# Designing a minibinder for a bacterial DUF433 protein

The target is a bacterial DUF433 domain-containing protein.

Target sequence: MPTVKGLKHPYIIKKKGVQGGRPVIAGTRIPVSTVIFWYKAGKEIYEILDMYPQLNPSQIHDALSYYYDHKEEMEEEIVLMQNENLWQKRYPSGKGVARTAER

Starting binder: SPVAEFVKFIINFLREAFEKLKNMDPETAERILTKIIKYVSIFIDEEFPPEEDDEEDNPEVDFLYDFLIPLALKFIKLIKKKKKQ

All structures and binding changes here are a computational model's predictions, and none has been observed experimentally.

## Around target Tyr91 and Pro31

Q: What does R15V/D53Q do to the starting binder?

A: Predicted binding stays about level. In binder helix 1, Arg15 hydrogen-bonds to the backbone of target Tyr91 and rests against Tyr91 and Ser93, whereas valine meets target Val97. That nonpolar contact may offset the lost ones. In the binder's loop, Asp53 has no steady partner, and glutamine only grazes the target. The starting binder remains the current lead.

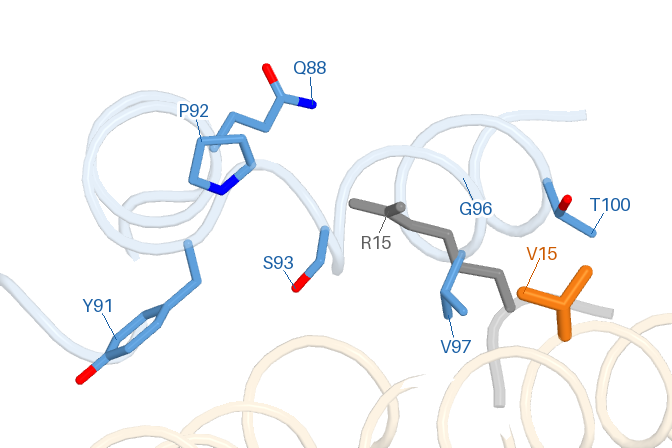
R15V near target Tyr91, Ser93 and Val97, with the old side chain gray, the new one orange and target residues blue. Each close-up shows one of several predicted models, with close polar atoms joined by dashes; only those that persist from model to model count as bonds in the text.

Q: How does D57E/D66H compare?

A: It makes little predicted difference and is set aside. In binder helix 3, Asp66 forms a salt bridge with target Arg22; histidine trades this for packing against Arg22, Glu77 and Met81. The longer Glu57 in the loop settles against target Gly17. Elsewhere, binder Glu60 pairs with target Arg90 and binder Pro70 leaves target Trp87, so the changes may cancel.

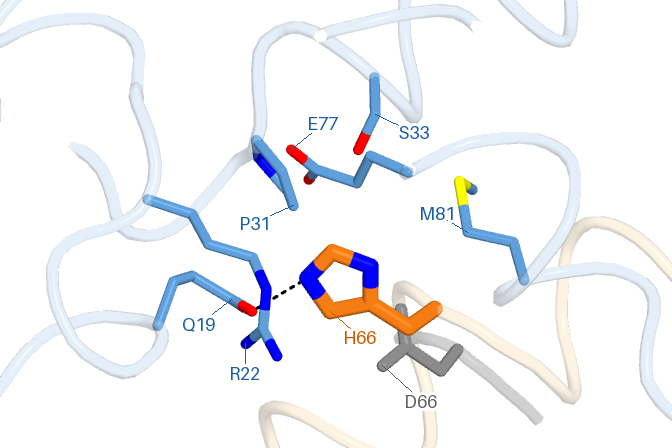
D66H among target Arg22, Glu77 and Met81.

Q: What follows from R15T/L73I?

A: There is no clear predicted change, and the current lead stands. Threonine gives up the contacts of binder Arg15 without making steady new ones, suggesting that the arginine is dispensable. In helix 3, Ile73 touches target Phe37 and Gln82 just as leucine does, as suits a similarly sized nonpolar side chain. Binder Lys74 also loses its salt bridge to target Glu84.

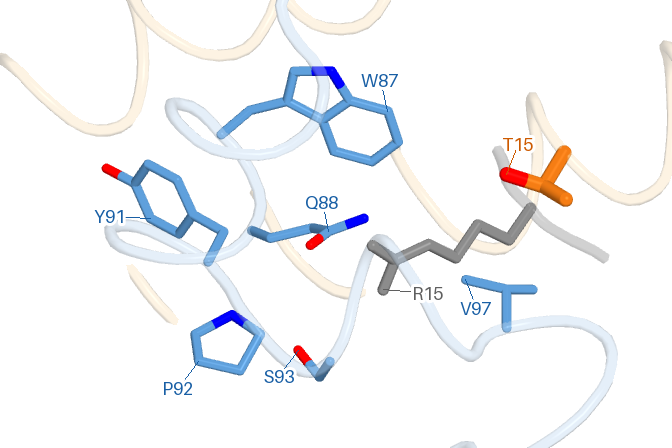
R15T beside target Tyr91, Pro92 and Ser93.

Q: What is the effect of V7L/Y65Q?

A: The prediction hardly moves, so neither replacement is kept. Binder Val7 in helix 1 lies against target Tyr91, but leucine makes no lasting contact. Binder Tyr65 in helix 3 spreads its ring over target Arg29, Ile30 and Pro31, while glutamine retains only Pro31. The contacts do not explain why this costs so little.

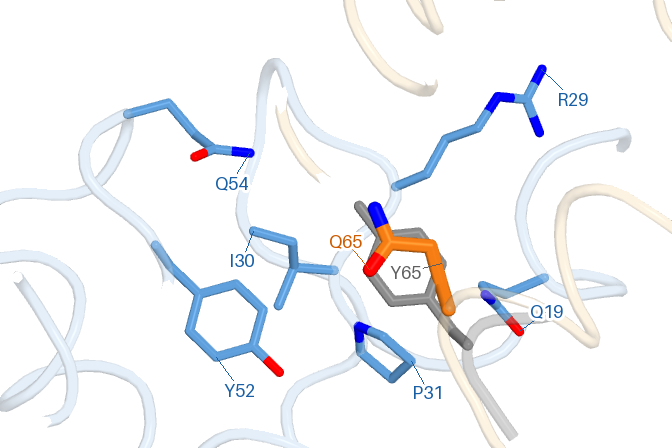
Y65Q next to target Arg29, Ile30 and Pro31.

## Along binder helix 3

Q: How does I42Y/K74H fare?

A: This step is a predicted loss, and both replacements are dropped. In the current lead, Ile42 of helix 2 sits against target Pro53, and Lys74 of helix 3 forms a salt bridge with target Glu84. Tyrosine is bulkier, and histidine is shorter than lysine and mostly uncharged, so either could hurt. The variant's placement on the target is too uncertain to tell.

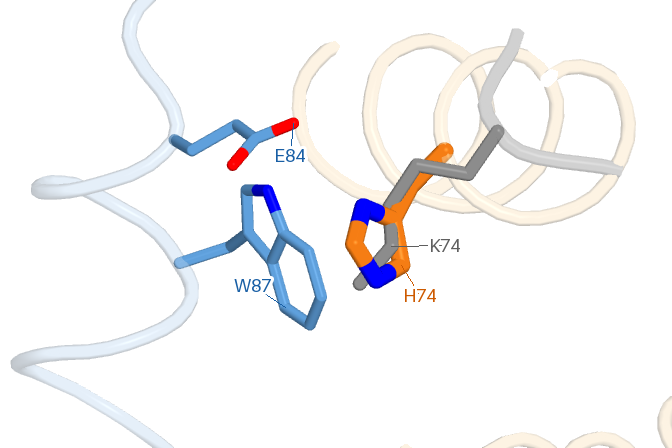
K74H with target Glu84 and Trp87.

Q: What happens with D53G/I69R?

A: Predicted binding is much the same, and the current lead is unchanged. Binder Ile69 in helix 3 nestles against target Phe37, Trp38 and Met81. Arginine keeps Met81 and hydrogen-bonds to target Ser33 and Thr34, but brings its positive charge near target Arg22. The new bonds may compensate for repulsion and lost aromatic contacts. Binder Gly53 merely brushes target Lys15.

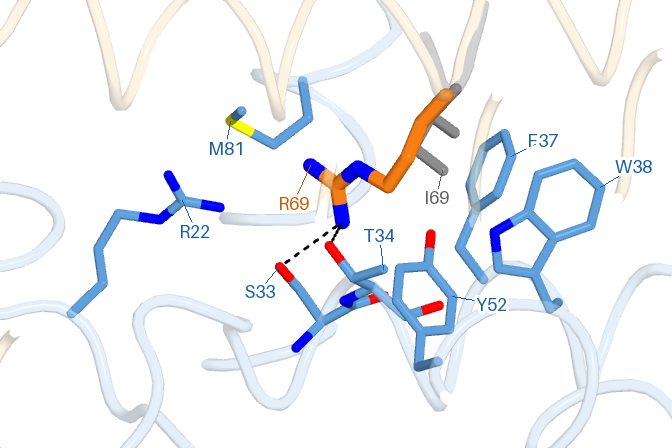
I69R among target Arg22, Ser33, Thr34, Phe37, Trp38 and Met81.

Q: What about Y65F/F67V?

A: The predicted result is a tie, and the pair is not retained. Binder Phe65 covers the same target residues as tyrosine, so the hydroxyl appears unnecessary. Binder Val67 still reaches target Trp87 despite being smaller than phenylalanine, and binder Leu71 joins it there.

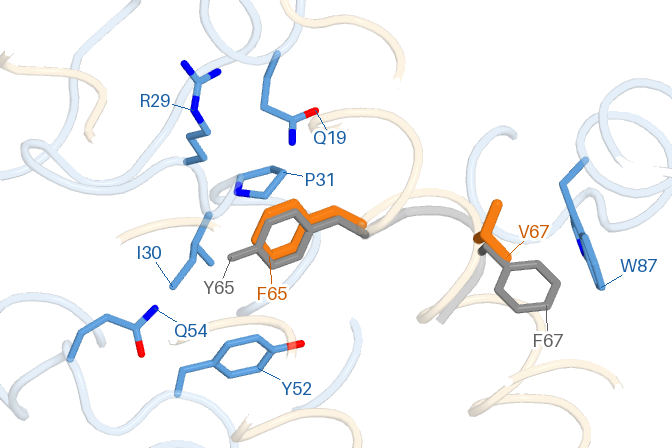
Y65F/F67V with target Arg29, Ile30, Pro31 and Trp87.

Q: Where does R15I/P70L leave the design?

A: It brings a large predicted gain and becomes the current lead. Binder Ile15 exchanges arginine's contacts around target Tyr91 for nonpolar packing on Val97. In helix 3, Pro70 rests on target Trp87, whereas leucine meets Gln82. Binder Asp62 adds a backbone hydrogen bond to target Gln19 and binder Ala72 reaches target Phe37, while some contacts with target Arg29 disappear.

Leucine restores the backbone NH that proline lacks, which may steady the helix. Valine at binder position 15 also reaches Val97, with no predicted gain, which hints at a role for Leu70, but neither replacement is tested alone.

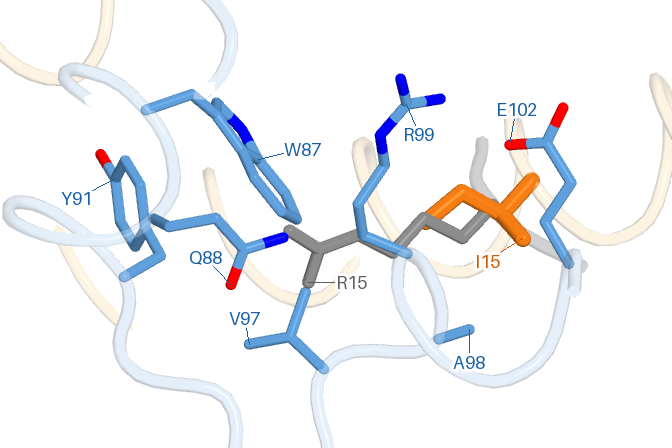
R15I near target Trp87, Tyr91 and Val97.

## Binder helix 2, the loop and helix 3

Q: What comes of adding I42E/D45H?

A: A predicted gain makes this the current lead, with both replacements carried forward. In helix 2, Glu42 preserves isoleucine's contact with target Pro53, presumably through its methylene groups. His45 packs against target Gln54, where aspartate makes a hydrogen bond, and binder Tyr65 now also reaches target Tyr52. A snugger fit around these target residues may be responsible, though the credit cannot be divided.

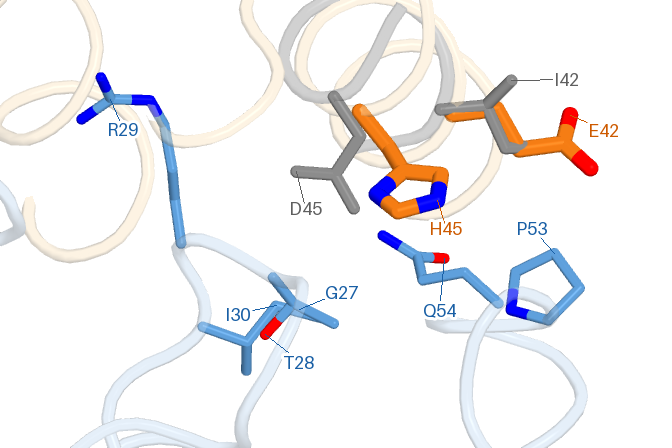
I42E/D45H beside target Arg29, Pro53 and Gln54.

Q: How does the design respond to V7P/E51D?

A: No real change is predicted, and the current lead stays. Binder Val7 now lacks a steady target contact, as does the proline replacing it. In the loop, Glu51 makes a backbone hydrogen bond to target Lys15, which aspartate only skims. That bond seems to contribute little.

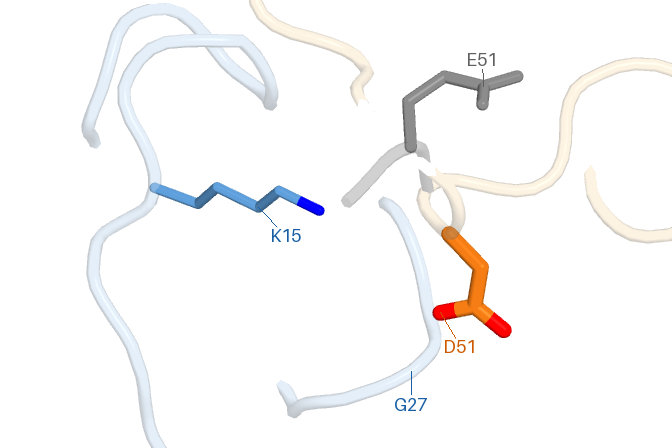
E51D near target Lys15 and Gly27.

Q: What does E30D/Y65W do?

A: The outcome is a predicted loss, so the pair is discarded. Asp30 in binder helix 2 keeps glutamate's salt bridge to target Lys43, and binder Trp65 keeps tyrosine's contacts with target Arg29, Ile30, Pro31 and Tyr52. A shorter acid or a larger ring might fit less comfortably, but the contacts leave the result unexplained.

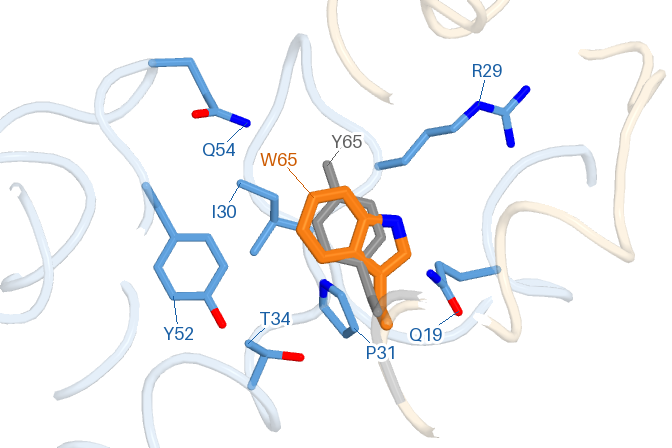
Y65W against target Arg29, Ile30, Pro31 and Tyr52.

Q: How does N58V/D62T turn out?

A: It gives a predicted loss and is not adopted. Binder Asp62 in helix 3 hydrogen-bonds with target Gln19 and forms a salt bridge with target Arg29. Uncharged threonine keeps only packing against Gln19. Position 58 in the binder's loop grazes Arg29 either way, so the lost polar network is the likelier cause. A new hydrogen bond from binder Asp57 to the backbone of target Gly20 apparently cannot compensate.

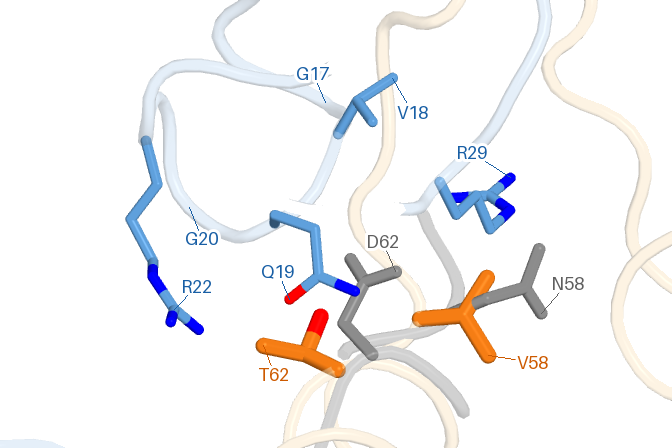
N58V/D62T with target Gln19, Gly20 and Arg29.

Q: What results from T34W/P50L?

A: A loss is predicted, and the current lead holds. In binder helix 2, Thr34 touches target Met51, and tryptophan extends to Trp38 and Lys43 as well. Binder Pro50 lies on target Gly27 and Thr28, while leucine meets Val18, Gly27 and Arg29. However, binder Phe48 loses its backbone hydrogen bond to target Arg29, and binder Ala72 leaves target Phe37. Added bulk or a looser loop may disturb the surrounding fit.

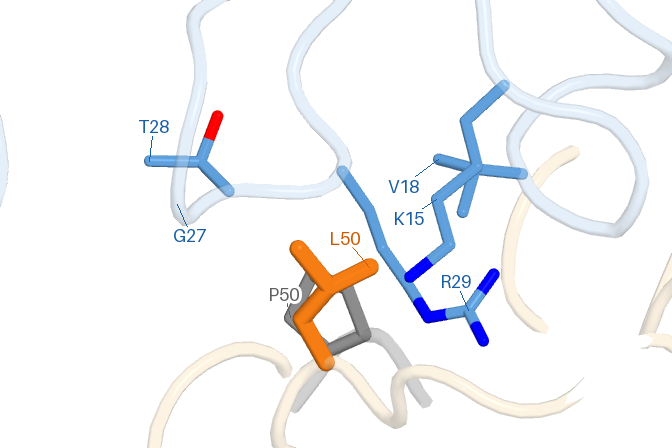
P50L among target Val18, Gly27, Thr28 and Arg29.

## The binder's loop and helices 1 and 3

Q: What is the effect of K22E/E56D?

A: Predicted binding is essentially unchanged, and neither replacement is kept. The charge reversal at position 22 in binder helix 1 has no steady target partner to affect. Both acids at loop position 56 only brush target Gly17. Binder Leu70, which touches target Glu84 in the current lead, loses that contact at no evident cost.

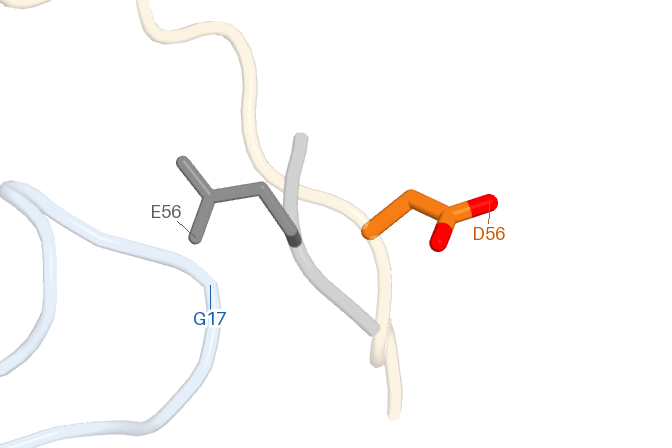
E56D near target Gly17.

Q: How does I15P/K74A compare?

A: This pair is left behind after a predicted loss. Binder Ile15 touches target Val97, and binder Lys74 pairs with target Glu84 while lying against Ala101. Neither proline nor alanine holds a steady contact, and proline may also distort helix 1. Either replacement could be responsible.

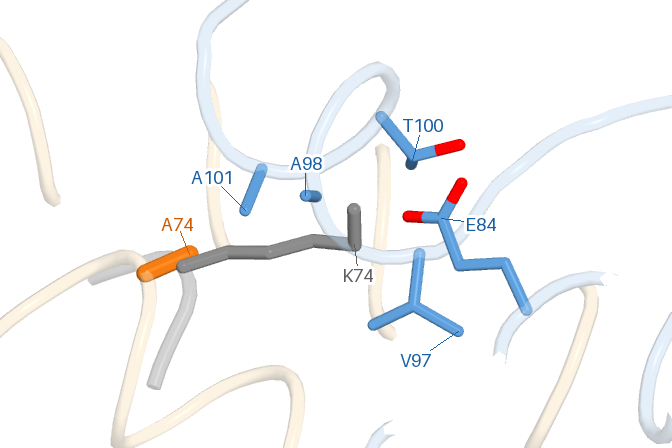
K74A with target Glu84, Val97 and Ala101.

Q: What does K22A/D57E change?

A: Very little is predicted to change, so the current lead continues. Binder position 22 has no steady contact as lysine or alanine. Binder Asp57 only grazes target Gly17, and glutamate finds no lasting partner here, so there seems to be little at stake.

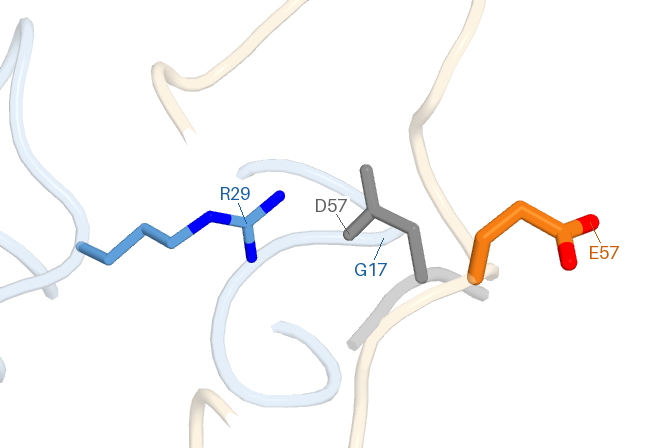
D57E near target Gly17 and Arg29.

Q: What happens with D54L/E56S?

A: The prediction is about even, and the pair is not taken up. In the binder's loop, leucine gives up the contact between Asp54 and target Lys16. Ser56 makes a backbone hydrogen bond to target Arg29, where glutamate only skims Gly17. One contact may substitute for the other.

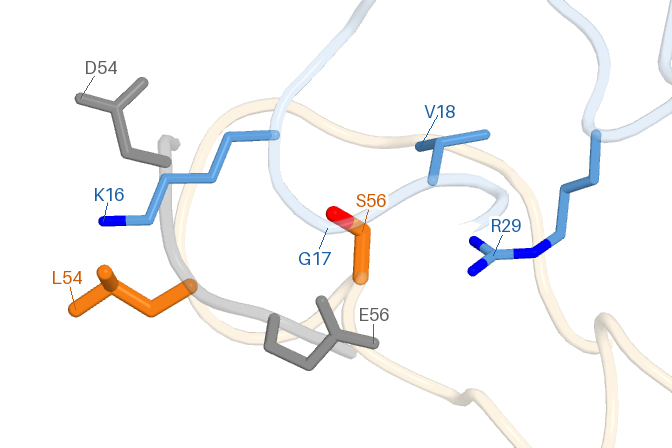
D54L/E56S with target Lys16, Gly17 and Arg29, the old binder overlaid on the new pose.

## What this target wants from a binder

The best design carries R15I/I42E/D45H/P70L, with a large predicted gain over the start and a confidently modelled interface.

Final binder: SPVAEFVKFIINFLIEAFEKLKNMDPETAERILTKIIKYVSEFIHEEFPPEEDDEEDNPEVDFLYDFLILLALKFIKLIKKKKKQ

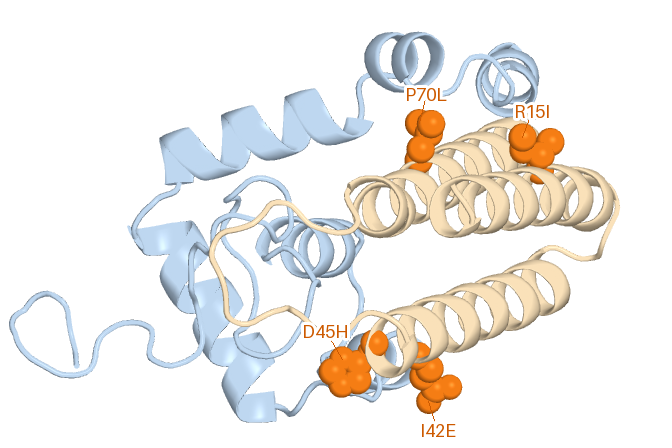
The final complex, with the target pale blue, the binder pale orange and side chains that differ from the start as orange spheres.

The predictions favor a largely nonpolar face on binder helix 3. Ile69, Ala72, Leu73 and Ile76 gather around target Phe37, while Phe63 and Leu70 meet target Trp87. Leu70 is favored together with Ile15, which reaches target Val97. In binder helix 2, Thr34, Ile37, Lys38 and Ser41 cover target Met51 to Pro53, and the Glu42/His45 pair is preferred against target Pro53 and Gln54. Several of these positions are never varied, so their support is structural only.

Complementary charges also appear worth keeping, especially binder Asp62 with target Arg29, and probably binder Lys74 with target Glu84. Binder Tyr65 suits the patch around target Pro31, although phenylalanine and glutamine are tolerated in the starting design. Binder positions 7, 22, 53, 56 and 57 seem permissive.

The predictions argue against removing the acid at binder position 62, placing proline at 15 or shortening Lys74, and against large rings such as Trp34, Tyr42 and Trp65 or leucine in place of Pro50. Each warning comes from paired replacements, so the individual blame is uncertain.